Optimizing a minibinder against a DUF3617 family protein from Methylobacterium

Target, DUF3617 family protein from Methylobacterium: MDIRNSHLLVSVLMLCTSFSSTQAEDLPRSGDYKVIYTGVNMAPIKPMPIGENRSIAMSNVTMTAVNTEGSGFLNNLAGRCVGMATLDNEAKTVESHGRCVYADAGGDQIFEKYDYPVQAQGAGLRGTAEWTGGTGKFAGISGDVELTNTRLSPMTDGIAQVSGTKTGRYSFNNATSSLK
Starting binder, 70 residues: MKKKEQEINFKITNESFLEMLKEVFEPPEDPPIKEGNYSLVGVYYEDDDTWELQIRDENGKVLAVMREKV

This is the structural model for those sequences.
């Protein structure tokens, strides 16, 4: 009994067509946006007592941001935030301030200063921020931001998980000037 | 000077994150901060009711302070 099997070795030449995964270089000089973000806070979850009814909690948050349009400003950017919150355990309030940086795949960066004014704990938080600058394609960025932040049930002990939104309008200052 | 502190392990994992930290924290004079393991320290100053963030090395030396106090 003779078994024959002629197997053609098919070499599939995969042509790698590169699609740019970086933030678009033709980002408009200004625009409105809505961004959804998620974050994981790696700081200790027990606040440090600073008085009879007050405590401070640090923020060390790893962020991912996505533009609701699926493209454009802050779409698919990794971020990191550091800051502190003050809690009043009698009034059941929180106040928070800090800084964030977002980077695209090419390493161009956007800087944010955020402020959550004193408000009730427990629900969602509302705050403001500003774009304080950037590098590369984001150089000269400015604008005010409306923020929301919601604490989620974390999937493991020792962290906090959050989600929220960033809404506003960005603009670029004229980065070119006459140097004399 | 009355103060309270809390610290956490703070890993600086890559060059992009390091460049971000230079925008948030005042650069150290010497040595410059590199990738590695540090502490992030929250410091509360009781006398004036203010706080700041610091990056410290493994020996507790303050390497950088956040550019603006809150």
């Amino acid at each position: 009994m003779d078994i024959r099997n002629s197997h053609l070795l098919v070499s599939v030449l995969m042509l790698c067509t590169s699609f740019s995964s970086t933030q678009a270089e033709d980002l408009p000089r200004s625009g409105d946006y809505k961004v959804i973000y998620t974050g994981v806070n790696m700081a200790p979850i027990k606040p440090m007592p600073i008085g009879e009814n007050r405590s401070i909690a640090m923020s060390n948050v790893t962020m991912t941001a996505v533009n609701t349009e699926g493209s454009g400003f802050l779409n698919n950017l990794a971020g990191r935030c550091v800051g502190m919150a003050t809690l009043d355990n009698e009034a059941k309030t929180v106040e928070s301030h800090g800084r964030c940086v977002y980077a695209d795949a090419g390493g161009d960066q956007i800087f944010e200063k955020y402020d959550y004014p004193v408000q009730a704990q427990g629900a969602g938080l509302r705050g403001t921020a500003e774009w304080t600058g950037g590098t590369g394609k984001f150089a000269g960025i400015s604008g005010d931001v409306e923020l929301t932040n919601t604490r989620l049930s974390p999937m493991t002990d020792g962290i906090a998980q959050v989600s929220g939104t960033k809404t506003g309008r960005y603009s670029f200052n004229n980065a070119t000037s006459s140097l004399k | 000077m009355k103060k309270k502190e809390q610290e956490i392990n703070f890993k600086i994992t890559n060059e992009s994150f390091l460049e971000m930290l230079k925008e948030v924290f005042e650069p150290p004079e010497d040595p410059p901060i590199k990738e590695g393991n540090y502490s992030l320290v929250g410091v509360y100053y009781e006398d004036d009711d203010t706080w700041e963030l610091q990056i410290r090395d493994e020996n507790g030396k303050v390497l950088a302070v956040m550019r603006e106090k809150v």

The site on the target is mostly strand, with one loop. The loop (A43, P44, K46 to I50) and nearby strand residues I56 and M58 form a greasy patch rich in methionine. V82, M84, V101 and F111 extend the nonpolar surface, while R54, R80 and R99 add positive charge. The starting binder covers this with four strands and a helix. Strand 1 lies along the loop, strands 2 and 3 cover I56, M58 and M84, and the helix faces R80, R99, V101 and F111.

Everything here is computed, not measured: both the structures and the verdicts on binding come from a model's view of the interface. Each step modifies the baseline, the best design so far, and replaces it only when predicted to bind better.

Step 1. The substitutions are S16T+E26G. Regarding the target, this variant is predicted to be as good a binder as the baseline, which stays. On the helix, S16 makes a backbone hydrogen bond to the target's Q109; T16 only grazes Q109 and A103. Residue 26, in a loop, has no steady contact either way. The lost hydrogen bond is probably worth little here.

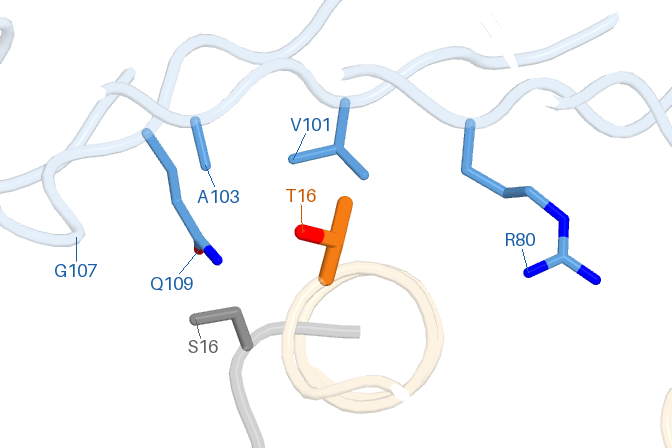
S16T in close-up, old side chain gray and new one orange, with target residues R80, V101, A103, G107 and Q109 in blue. Only one of the repeated predictions is pictured each time, with dashes for its possible hydrogen bonds; the text counts only contacts that most of the models share.

Step 2. The thing to know about V24A, on the helix, is that it is predicted to leave the interaction with the target alone, so the baseline stays. Both V24 and A24 pack against the target's R99. Alanine is smaller but still nonpolar, which may be enough for this contact.

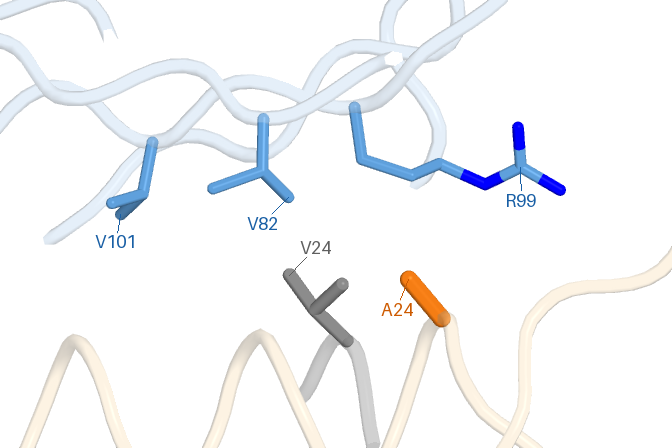
V24A in close-up, with target residues V82, R99 and V101.

Step 3. Next comes E7K+M20N+D49R. In simulations of the complex, this variant is predicted to bind less favorably than the baseline, which is kept. Strand residue D49 forms a salt bridge with the target's R54, and R49 sets a like charge beside it. On the helix, M20 packs on the target's R80 and V101; N20 keeps V101 and gains a hydrogen bond to Q109. K7 loses only a glancing contact with M58. Charge repulsion at R54 is a likely contributor, though the three changes are not separated.

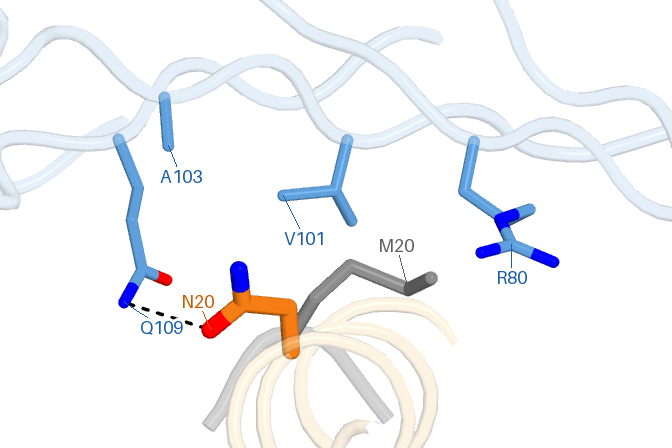
M20N in close-up, with target residues R80, V101, A103 and Q109.

Step 4. It seems that E5H, on strand 1, is inconsequential for predicted binding when placed in the baseline, which is unchanged. E5 merely brushes the target's M48, and H5 has no steady contact at all. With so little at stake in the original contact, a neutral result is unsurprising.

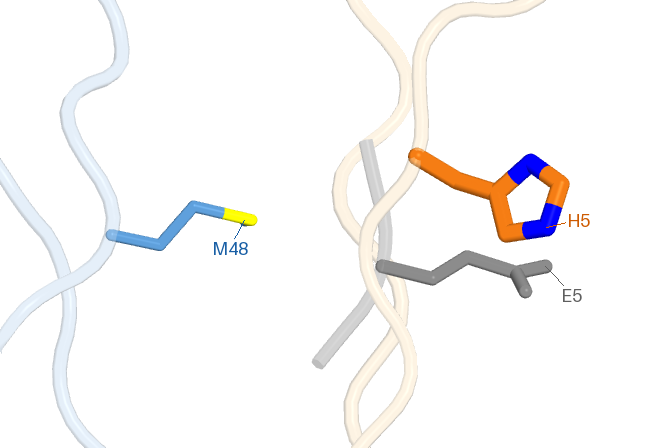
E5H in close-up, with target residue M48.

Step 5. The binder is changed by M20Q+L40A+E68N. What follows for predicted binding is severe impairment, and the baseline stands. In that baseline, M20 packs on the target's R80 and V101, L40 lightly touches M58 and its neighbors, and E68 pairs with R99 in a salt bridge. The model does not settle on a reliable placement for the variant, so its new contacts cannot be read. The set removes nonpolar bulk and a charge together, which may explain the loss, but no single change can be blamed.

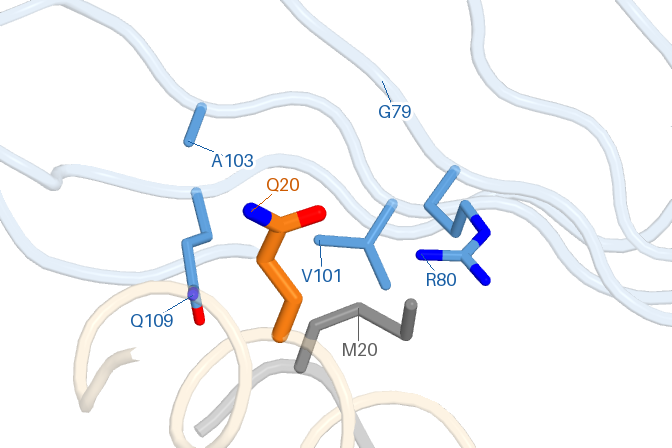
M20Q laid onto the earlier design's pose, with target residues G79, R80, V101, A103 and Q109.

Step 6. The substitutions are E19H+Y44W+D49Y. Regarding the target, this variant is predicted to be a worse binder than the baseline, which remains. Y44 packs on the target's I50 and I56 and hydrogen-bonds to R54, D49 forms its salt bridge with R54, and E19 just reaches Q109. The variant's pose is again too uncertain to read. Tyrosine at 49 cannot supply the negative charge that D49 offers R54, a plausible part of the cause.

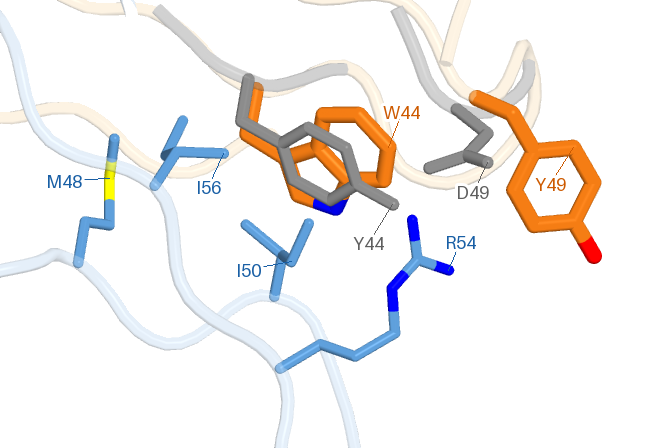
Y44W and D49Y in close-up, with target residues M48, I50, R54 and I56.

Step 7. The thing to know about E5R+F17K+G42R is that it is predicted to weaken the interaction with the target, so the baseline is kept. R42, on strand 2, gains packing on the target's M48 and M84 and hydrogen bonds to the backbone of K46 and I56. Meanwhile F17 gives up its packing on R80, and K17 finds no steady partner. The binder also shifts, costing Q6 its hydrogen bond to K46. Lysine shares R80's charge, which probably does not help, but the effects are entangled.

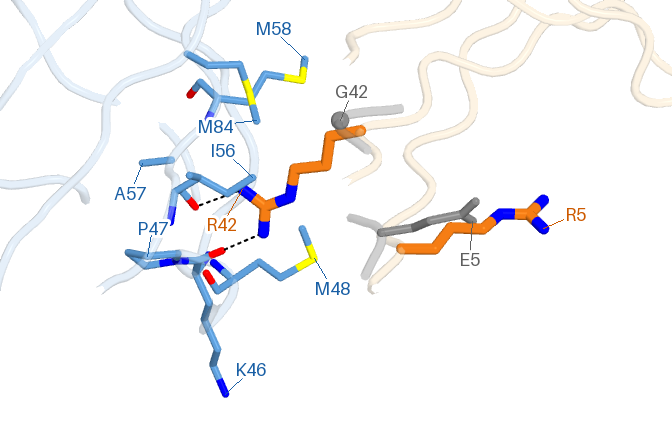
E5R and G42R in close-up, with target residues K46, P47, M48, I56, A57, M58 and M84.

Step 8. Next comes F17D+E23R+L53M. In simulations of the complex, this variant is predicted to bind more favorably than the baseline and replaces it. On the helix, D17 forms a salt bridge with the target's R80, where F17 had packed, and R23 stays on F111 as E23 did. On strand 3, M53 keeps M58, G83 and M84 but gives up V82. The new opposite-charge pair at R80 is a reasonable explanation, though the three arrive together.

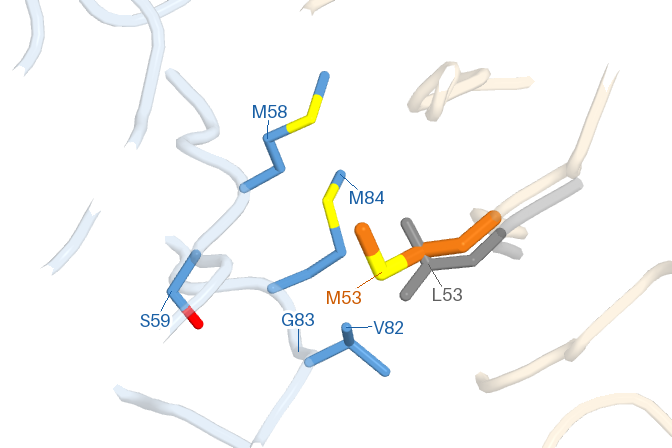
L53M in close-up, with target residues M58, S59, V82, G83 and M84.

Step 9. It seems that L40M+V41K+M53L is unfavorable to predicted binding when placed in the new baseline, which is retained. M40 holds the target's M58 and N60 just as L40 did, K41 brushes M58 as V41 did, and L53 trades M84 for V82. M20 even gains contacts with G79 and Y102. These contacts do not explain the result.

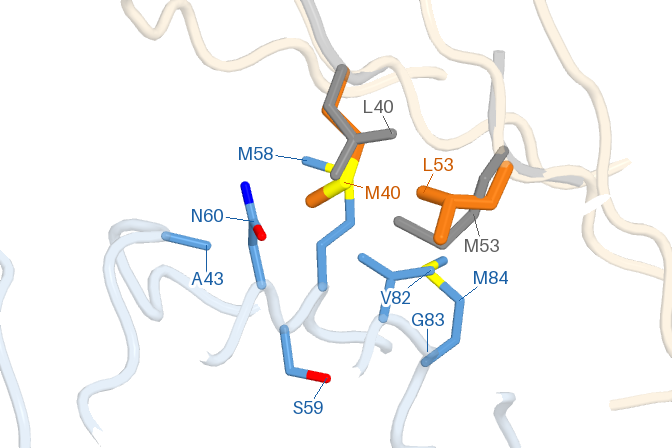
L40M and M53L in close-up, with target residues A43, M58, S59, N60, V82, G83 and M84.

Step 10. The binder is changed by N9Q+E19K+R23L. What follows for predicted binding is no net effect, and the baseline stays. K19 loses E19's packing on the target's Q109, but L23 picks up Q109 while keeping F111. Position 9 touches nothing steadily in either form. E68 loses its salt bridge with R99, and V24 gains V82. Gains and losses may simply offset one another.

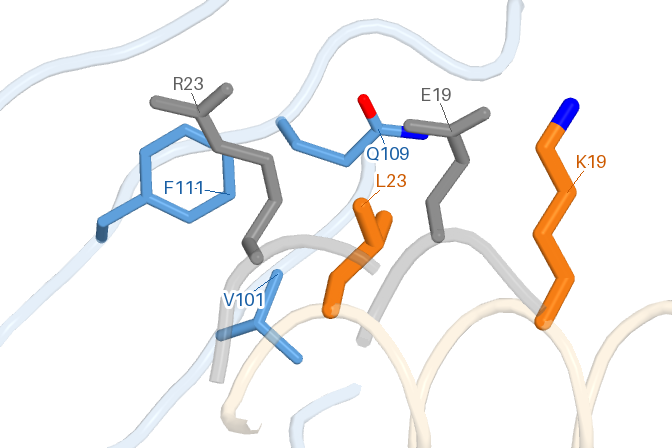
E19K and R23L in close-up, with target residues V101, Q109 and F111.

Step 11. The substitutions are I8A+F25L. Regarding the target, this variant is predicted to be a worse binder than the baseline, which is kept. On strand 1, I8 packs on the target's A43, P44, M58 and N60, whereas A8 retains only P44. In the loop after the helix, F25 packs on V82 and L25 scarcely reaches it. Both side chains shrink, so lost nonpolar contact is the likely reason, shared in unknown proportion.

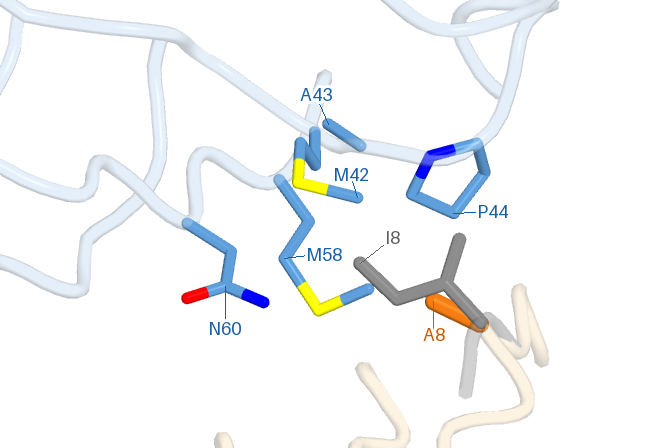
I8A in close-up, with target residues M42, A43, P44, M58 and N60.

Step 12. The thing to know about G42E, on strand 2, is that it is predicted to strengthen the interaction with the target; it joins the baseline. G42 only grazes the target's M48 and M58, while E42 packs on both. Some contacts elsewhere disappear, including L40 on M58. Glycine has no side chain to offer, so the added contact probably helps, and here the change stands alone.

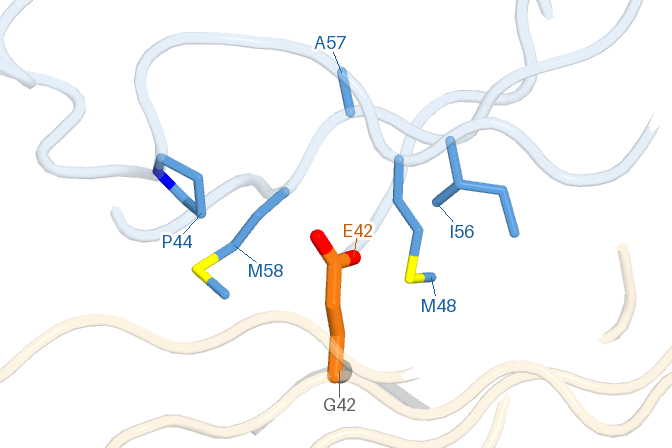
G42E in close-up, with target residues P44, M48, I56, A57 and M58.

Step 13. Next comes W51Y+M66F. In simulations of the complex, this variant is predicted to bind more favorably than the baseline and takes its place. On strand 3, Y51 keeps the target's I56 and M84 and exchanges G83 for M48. On strand 4, F66 holds V82, G98 and R99 and adds G83. The broader contact of an aromatic ring at 66 may contribute, but the pair is not separated.

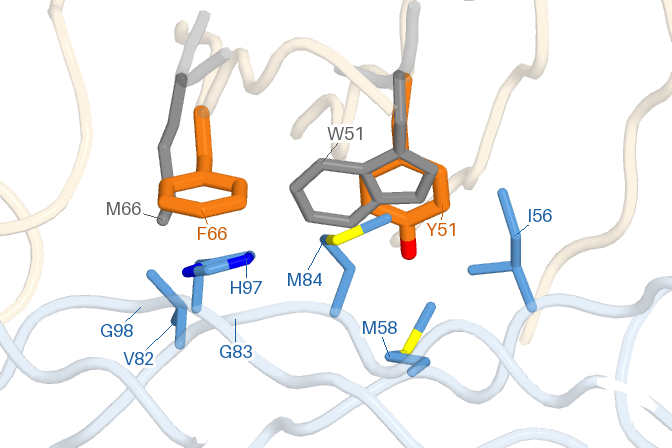
W51Y and M66F in close-up, with target residues I56, M58, V82, G83, M84, H97 and G98.

Step 14. It seems that R23H, on the helix, is unfavorable to predicted binding when placed in the baseline, which stays. R23 packs on the target's V101 and F111; H23 keeps only F111. Histidine is shorter, which probably costs it the reach to V101.

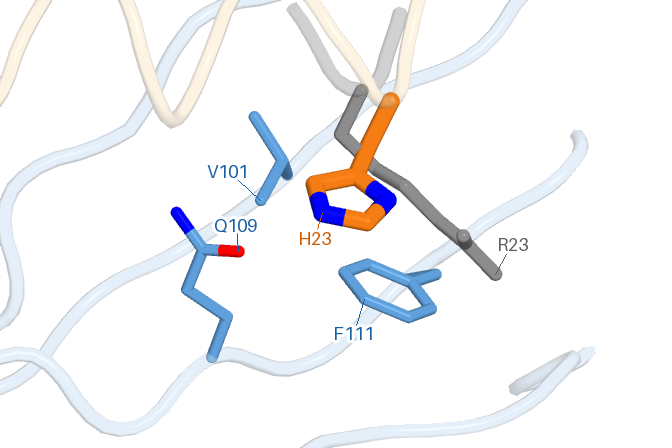
R23H in close-up, with target residues V101, Q109 and F111.

Step 15. The binder is changed by R23E+T50I+F66M. What follows for predicted binding is severe impairment, and the baseline holds. E23, like H23, keeps the target's F111 but loses V101. F66 packs on V82, G83, G98 and R99, and M66 has no steady contact. Position 50 touches nothing in either form. Losing the ring at 66 may weigh heavily, though it is not tested alone.

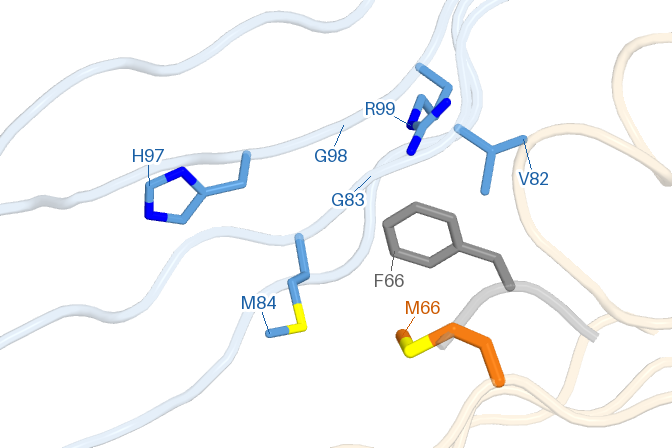
F66M in close-up, with target residues V82, G83, M84, H97, G98 and R99.

Step 16. The substitution is V24E. Regarding the target, this variant is predicted to be a far worse binder than the baseline, which remains. V24 packs on the target's V82, R99, C100 and V101, and its backbone hydrogen-bonds to R99. In the variant the binder adopts a different pose, with E24 just grazing I45. A charged side chain probably suits this largely nonpolar surface poorly, even with R99 nearby.

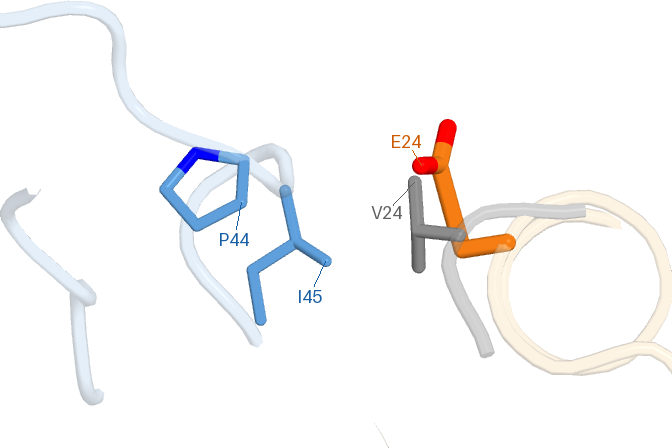
V24E in close-up, the old binder laid onto the new pose, with target residues P44 and I45.

Step 17. The thing to know about Q6I+Y51M is that it is predicted to weaken the interaction with the target greatly, so the baseline is kept. Q6 packs on the target's P44 and M48 and hydrogen-bonds to the backbone of K46; Y51 packs on M48, I56 and M84. No trustworthy pose emerges for the variant. Isoleucine's side chain cannot form Q6's hydrogen bond, a possible reason, but Y51M changes too.

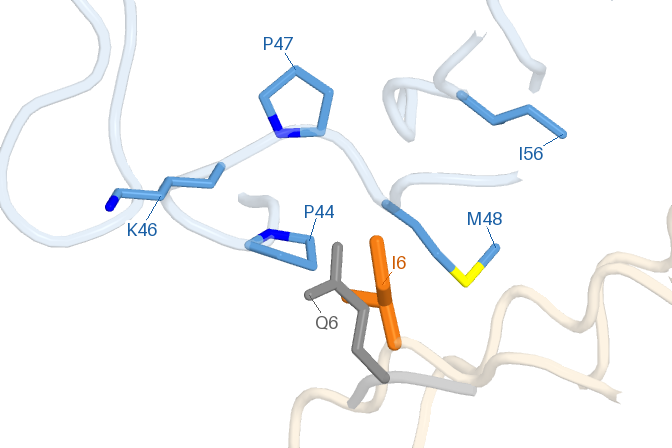
Q6I laid onto the earlier design's pose, with target residues P44, K46, P47, M48 and I56.

The best design is therefore the baseline from step 13, carrying F17D, E23R, G42E, W51Y, L53M and M66F. It is predicted to bind far better than the starting design.

Final binder: MKKKEQEINFKITNESDLEMLKRVFEPPEDPPIKEGNYSLVEVYYEDDDTYEMQIRDENGKVLAVFREKV

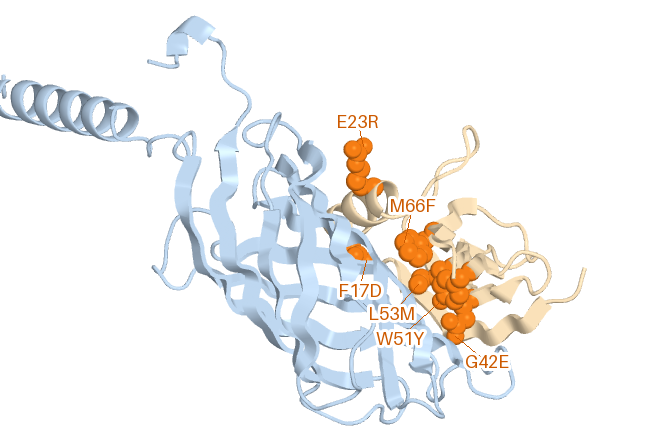
The whole final complex, target pale blue and binder pale orange, with the side chains that differ from the start as orange spheres.

What this target wants, as far as the predictions go, is nonpolar packing framed by well-placed charge. On the helix, position 24 favors a small nonpolar side chain: alanine is tolerated in the starting design, but glutamate is not in the later one. Position 20 seems to want methionine, since both polar replacements sit in losing sets. An acid at 17 suits R80, and one at 49 suits R54; the basic residues tried there fall in weaker combinations. Position 23 favors a side chain that reaches V101 as well as F111, and arginine does this better than histidine.

Along the strands, the predictions favor I8 against A43 and P44, Q6 bonded to K46, and glutamate at 42 over M48 and M58, the last shown by a single change. Aromatics at 51 and 66 look valuable, and methionine at 53 appears in a winning set, but none of these is isolated. Positions 5 and 16 tolerate modest change. What to avoid is a positive charge facing R54 or R80, an acid at 24, and trimming the side chains that fill the nonpolar surface.